Target, a DUF3791 domain-containing protein from Bacteroidales: MDLEINDKNLYLLLPGKVSRMVQIYSHEYNIPIIEALKRFYLSDTYKKLADETTKLWHYGAVALYQEFIDELKNKENENGNK

Starting antibody Fv: VH: EVQLQESGTELVKPGASVKISCKASGYTSTNYLMHWVKQRPEQGLEWIGYINMKDGTIKYNEKFKVKATLTADQSSSTAYMQLNSLTSEDSAVYFCKRQDQLLLSSEYWGQGTTLTVSS VL: DIELTQSPSSLSASLGGKVTITCKASQDIEGYLGWYQHKPGKGPRLLIHYTVFLQPGIPSRFRGSGSGRDYSFSISNLEGGDIATYYCLQKYQSYTFGGGTKLEIK

Folding the sequences together gives this model.
């Protein structure tokens, strides 16, 4: 269980975390799963998750969901003020 | 900001039909669901169903599948709920709720329509 | 059909105090539970989605927790504006509201 996570093996962990997080987003907001997945993969949260140096791969799906939702809140505030 | 305006309070006889409207105004896109919710004092809140304002897709609570018919007029941003074969059990306050699908912030509720079915 | 048993049906508490409301589902709902505030003459207001996540503008004195079948909602530092009826809502399969909890503040 003491597998060191690096840039060569991170891809093995991402599908499960992403799948569950996107499932929550899709279900809570009634968004088609493919659209929810597209929105996540274009997000800054995904970019951070895919960068092993940020250590976001330690986050469970729910904590990752919080990061993504916080990003969406911030972007909504920026756009809603125009 | 988004506002939802429901049609006025109704007093109707058993056996009749009624059509309640919910009009969205303000900043409005078509990417939202319009939900309907029934409130009775002893029963609390019950979800009736939704209609997708963009593509017309509908989902019903099975309990209301025969009682309620949801429709929409996208050009006027108005959702409708028709209730048929009214009985005293249909006396309630009916709310519409807009759930936006693009951004987090967006649940908007109508003021409620009181329906009284007098025997 | 998923049933939600919400307890208690009514509460009375003091300003500045804390209350806790529970909601038990008839089956595992995987965290798909929200909390609503409802004041007379207005539509309900979503406070918390997916068990724990506060909606924008909702103060952190509102808190949700739970998993599986068992969920809790609390309000700390009670204010007069918190007088309302509170409902849990599951959205795991269809949508089911709990029976509601009327909160009075002395």

The site is mostly helical. VL meets target Arg20, Ile24, His27 and Glu28, along with Val62, Tyr65 and Gln66. VH reaches the target's loop residue Asn30 and, through CDR-H3, Tyr29, Ile69, Leu72 and Glu76. Numbering is sequential along each chain; binder residues carry VH or VL, and unlabelled residues are the target's. All structures and binding outcomes here are computed, not measured.

Were the binder to take on VH S105A/VL Y32S, the predicted result would be a loss of binding. Alanine lacks the hydroxyl that VH Ser105 offers Glu76, and serine is much smaller than the VL Tyr32 ring lying against His27 and Glu28. The variant has no reliable pose, so either loss may matter.

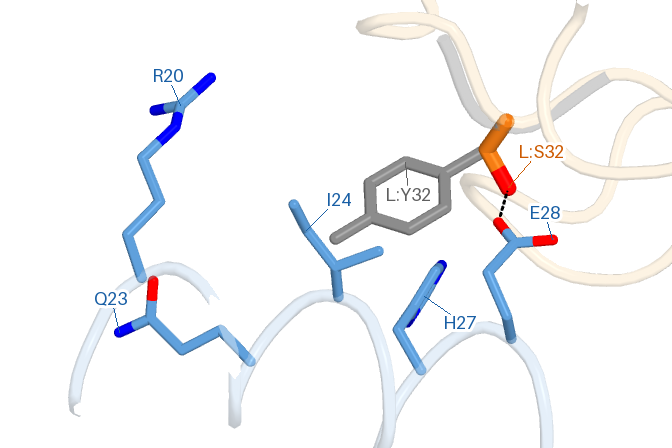
VL Y32S near Ile24, His27 and Glu28, with the old side chain gray, the new one orange and target residues blue. Dashes in these pictures mark polar contacts in a single prediction; only those that persist from model to model count as bonds in the text.

Per the model, VL Y92H/Y95F probably lowers affinity. VL Tyr92 only grazes Histidine 27 of the target, whereas VL Tyr95 hydrogen-bonds to Asn30. The hydroxyl missing from phenylalanine is a plausible cause, though the new contacts are uncertain.

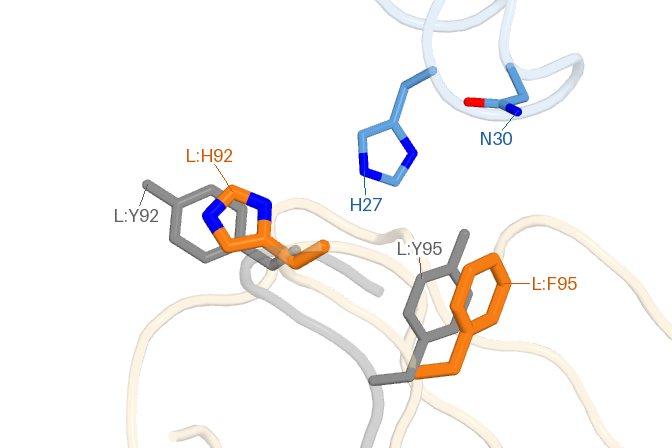
VL Y92H/Y95F beside His27 and Asn30.

I'd call VL Y32H/Y50K a heavy loser for predicted binding. VL Tyr50 hydrogen-bonds to Arg20 and rests on Ile24 and Glu28. Lysine would replace that ring with a positive charge near the arginine, while histidine shrinks the neighbouring ring. No dependable pose emerges to confirm either explanation.

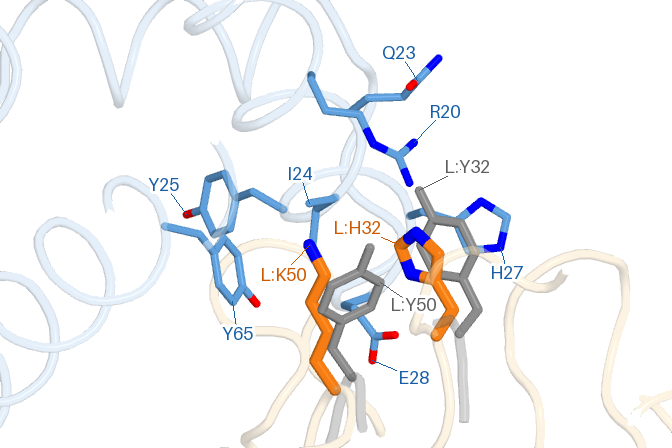
VL Y32H/Y50K laid onto the earlier pose, near Arg20, Ile24 and Glu28.

Computed outcome of VH L103F/VL Y32F: it stabilizes the complex. VH Phe103 packs against Glu76 as the leucine did. VL Phe32 keeps His27 and Glu28 and adds Ile24, a nonpolar partner that may suit a ring without a hydroxyl. The pair gains despite a lost hydrogen bond from VH Ser105 to Glu76, and both edits carry forward.

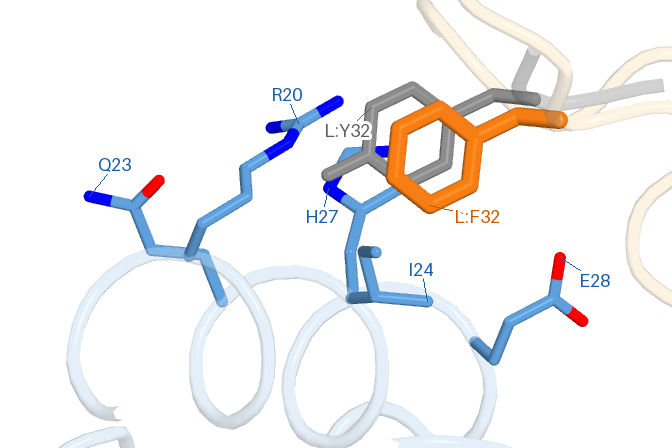
VL Y32F beside Ile24, His27 and Glu28.

The VL F32H/K91T variant is predicted to be a far worse binder than the best design so far. VL Lys91 holds Glu28 through a salt bridge, packing and a hydrogen bond to its backbone. Threonine has neither the charge nor the reach, and histidine makes the ring beside Ile24 more polar. The model cannot place this variant confidently.

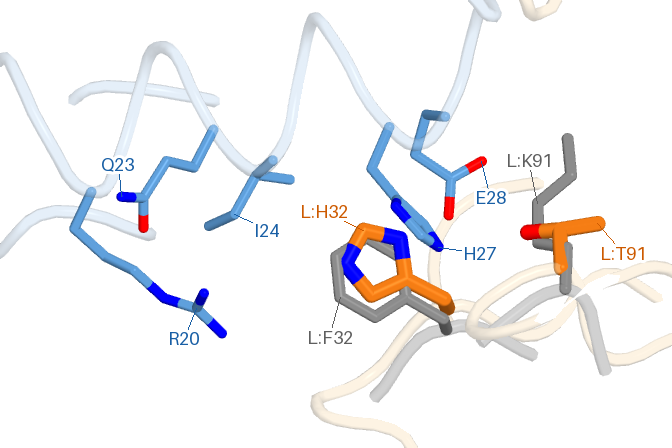
VL F32H/K91T laid onto the earlier pose, near Ile24, His27 and Glu28.

Next to the best design so far, VH Q101G/L104F is expected to bind far worse. VH Gln101 contacts Asn30, Ile31 and Arg39, while VH Leu104 sits among Tyr29, Ile69, Leu72 and Lys73. Glycine may loosen the loop and phenylanaline may crowd it, but the pose is unresolved.

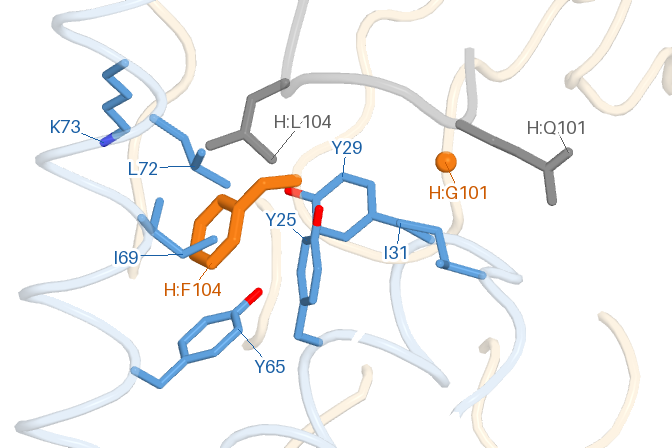
VH Q101G/L104F laid onto the earlier pose, near Tyr29, Ile31, Ile69 and Leu72.

Were the binder to take on VL F32Y/Y50H, the modelled result would be a large loss of binding. The first edit restores the starting hydroxyl, and the second puts a smaller, more polar ring where VL Tyr50 covers Ile24 and Glu28. With no trustworthy pose, poorer packing is only an inference.

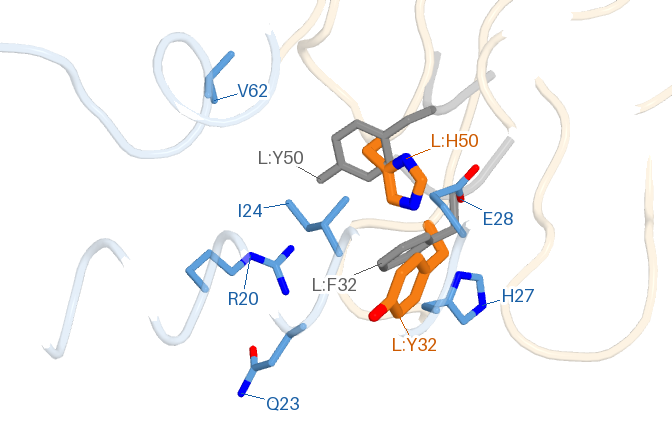
VL F32Y/Y50H near Arg20, Ile24, Glu28 and Val62.

Per the model, VH L102M/VL F32T probably lowers affinity sharply. VH Leu102 merely brushes Arg39, so suspicion falls on threonine, which is too short to replace the ring over Ile24, His27 and Glu28. The variant's own contacts cannot be assigned.

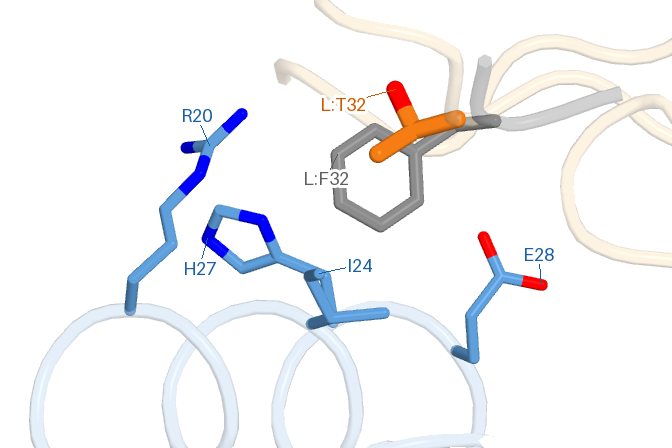
VL F32T beside Ile24, His27 and Glu28.

I'd call VH Q101H/VL E30Q a loser for predicted binding. VH His101 keeps the backbone bond to Arg39 and packs against Asn30, but gives up Ile31 and bonds to the backbone of Tyr29 instead of Asn30. VL Glu30's salt bridge with Arg20 gives way to a backbone hydrogen bond, so lost charge pairing may contribute.

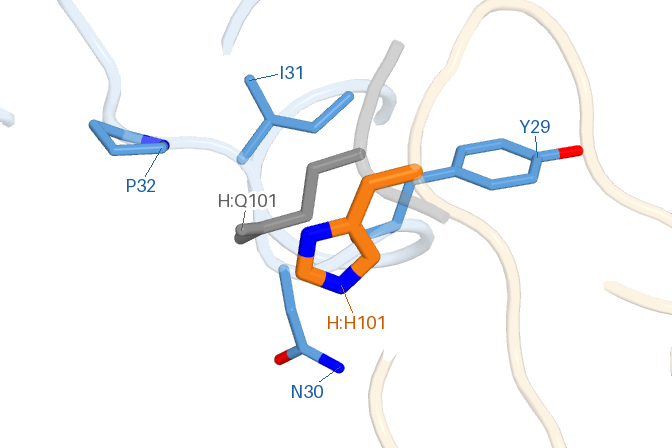
VH Q101H beside Tyr29, Asn30 and Ile31.

Computed outcome of VH Q101T/VL E30A: it strongly destabilizes the complex. VH Thr101 makes only a backbone bond to Asn30, and VL Ala30 hardly reaches Arg20. The pose shifts, bringing VH Phe103 and VH Leu104 to Glu28, while VH Leu33 loses Asn30 and VH Gln99 loses both Glu28 and Asn30. The new contacts apparently do not compensate.

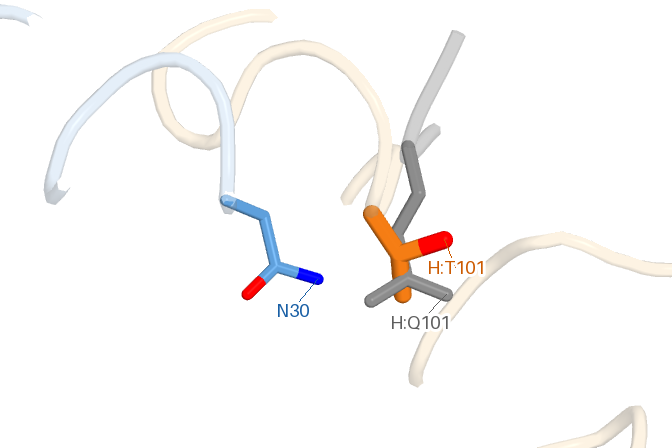
VH Q101T beside Asn30, with the old binder laid onto the new pose.

The VH F103R/VL Y92H variant is predicted to be a much poorer binder than the best design so far. VH Arg103 trades Glu76 for packing against Glu28 and Tyr29 and a hydrogen bond to the latter, but lies near Lys73, which may repel it. VL Tyr92's backbone bond to His27 disappears, as does VH Gln99's bond to the Glu28 backbone.

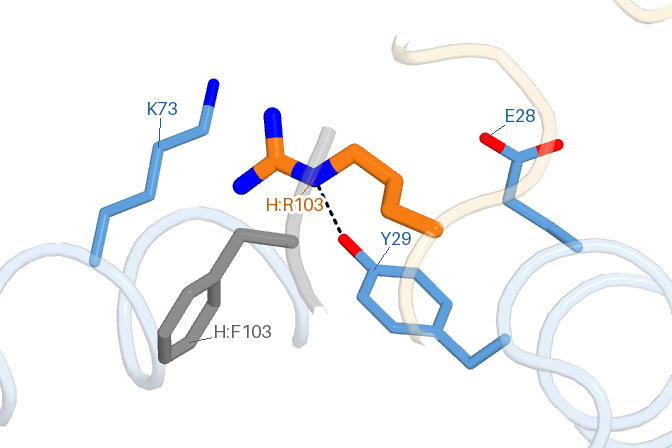
VH F103R near Glu28, Tyr29 and Lys73, with the old binder laid onto the new pose.

Next to the best design so far, VH I58T/VL F53I is expected to bind better. VH position 58 has no steady target contact before or after. VL Ile53 keeps Tyr65 and Gln66 but releases Val62, and VL Tyr50 gains a backbone bond to Glu28. The smaller hydrophobic side chain may let CDR-L2 settle, though neither edit is tested alone. Both are kept.

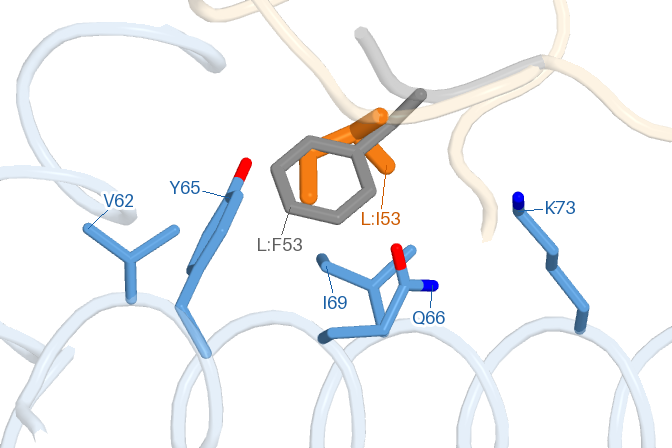
VL F53I beside Val62, Tyr65 and Gln66.

Were the binder to take on VH Q99N/VL F32L, the predicted result would be a steep loss of binding. VH Gln99 bridges the Glu28 backbone and Asn30, a span that asparagine, one carbon shorter, may miss. Leucine stays nonpolar but lacks the flat face VL Phe32 presents to Ile24, His27 and Glu28. No convincing pose results.

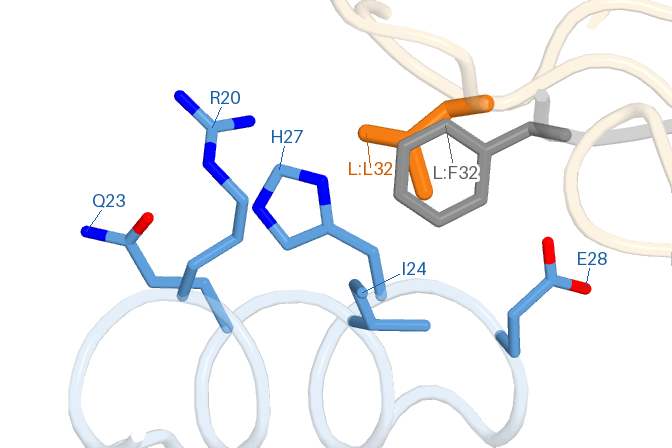
VL F32L beside Ile24, His27 and Glu28.

Per the model, VH F103R/VL E30N probably lowers affinity. VH Phe103, by now only skimming Leu72, becomes an arginine that forms a salt bridge with Glu76. VL Asn30 retains the backbone bond to Arg20 but loses the salt bridge there, which may be the more valuable of the two.

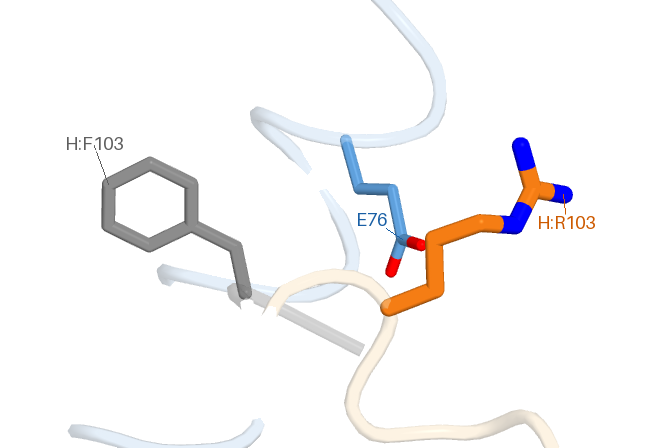
VH F103R beside Glu76, with the old binder laid onto the new pose.

I'd call VH D100Y/L104P about neutral for predicted binding. VH position 100 stays marginal to Tyr29. Proline packs against Ile69, Leu72 and Lys73 in place of leucine's current contact with Glu76, and VH Gln99 adds a bond to the Tyr29 backbone. These contacts bring no clear gain, and the edits are dropped.

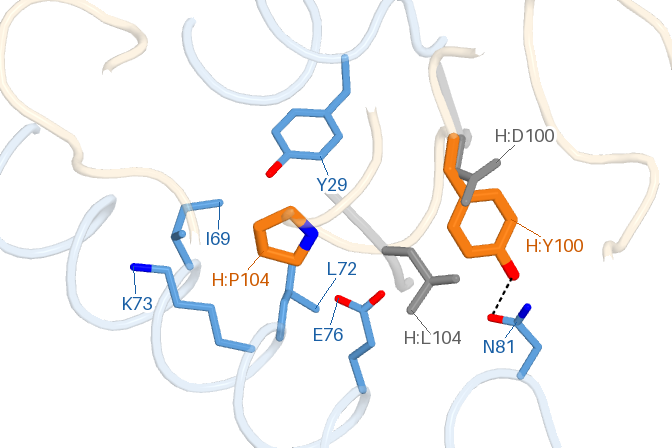
VH D100Y/L104P near Tyr29, Ile69, Leu72 and Lys73, with the old binder laid onto the new pose.

Computed outcome of VH L104N/S106D: it stabilizes the complex. Direct contacts do not explain this: VH Asn104 exchanges packing against Glu76 for glancing contact with Tyr29, Lys73 and Glu76, and VH Asp106 loses serine's faint touch on Glu76. The loop may sit better overall, since VH Gln101 picks up Ile31 and VH Phe103 picks up Lys75, although VL Tyr50 loses its backbone bond to Glu28. Both edits carry forward.

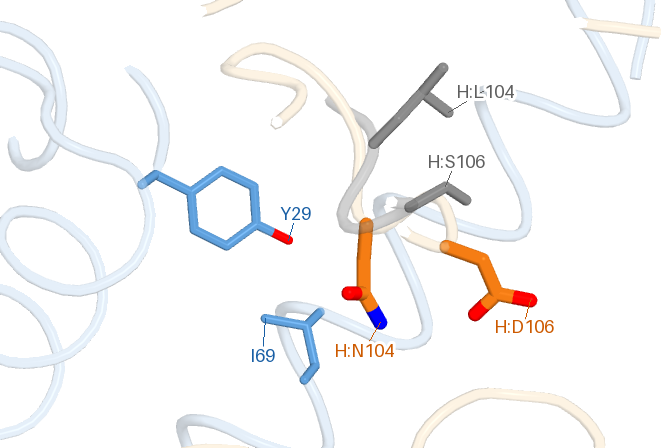
VH L104N/S106D near Tyr29 and Ile69, with the old binder laid onto the new pose.

The VH N104Y/VL F32Q variant is predicted to be a far worse binder than the best design so far. Tyrosine adds bulk near Tyr29, and glutamine replaces the ring over Ile24, His27 and Glu28 with a flexible polar chain. Either could hurt, and the pose is too uncertain to say which.

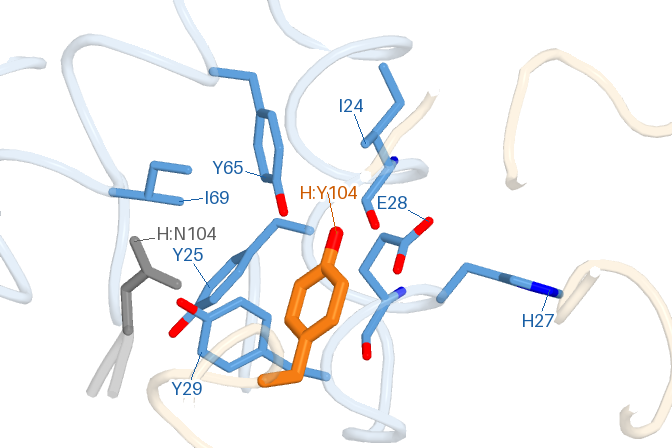
VH N104Y laid onto the earlier pose, near Tyr25, Tyr29, Tyr65 and Ile69.

The best design overall carries VH I58T/L103F/L104N/S106D and VL Y32F/F53I. Its interface is modelled confidently, and it is predicted to bind far better than the start.

Final sequence: VH: EVQLQESGTELVKPGASVKISCKASGYTSTNYLMHWVKQRPEQGLEWIGYINMKDGTTKYNEKFKVKATLTADQSSSTAYMQLNSLTSEDSAVYFCKRQDQLFNSDEYWGQGTTLTVSS VL: DIELTQSPSSLSASLGGKVTITCKASQDIEGFLGWYQHKPGKGPRLLIHYTVILQPGIPSRFRGSGSGRDYSFSISNLEGGDIATYYCLQKYQSYTFGGGTKLEIK

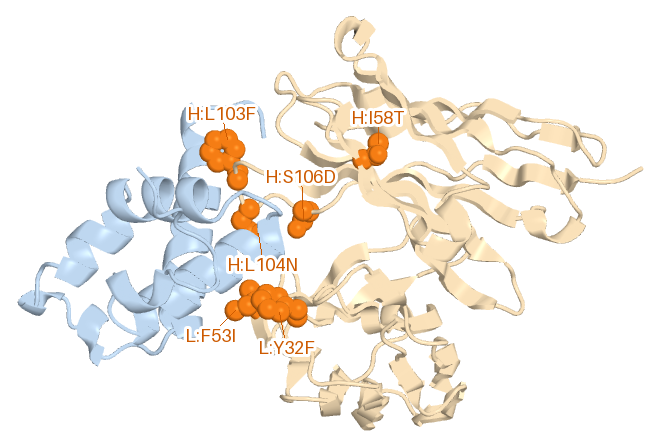
The final complex, target pale blue and binder pale orange, with side chains that differ from the start as orange spheres.

The predictions favor a binder centred on the target's Arg20 to Ile31 stretch, though paired edits leave each individual preference an inference. They favor aromatic rings at VL Phe32 and VL Tyr50 over Ile24 and Glu28, an acid at VL position 30 for Arg20, and a long positive side chain at VL position 91 for Glu28. Around Asn30, they favor the hydrogen bonds of VH Gln99, VH Gln101 and VL Tyr95. Toward Tyr65 and Glu76, they favor a compact hydrophobic residue at VL position 53 and phenylalanine at VH position 103, while VH position 104 accommodates leucine, proline or asparagine. They argue against aromatic bulk at VH position 104, arginine at VH position 103, histidine at VL position 92, shortening either glutamine, shrinking the two central rings, or giving up either salt bridge.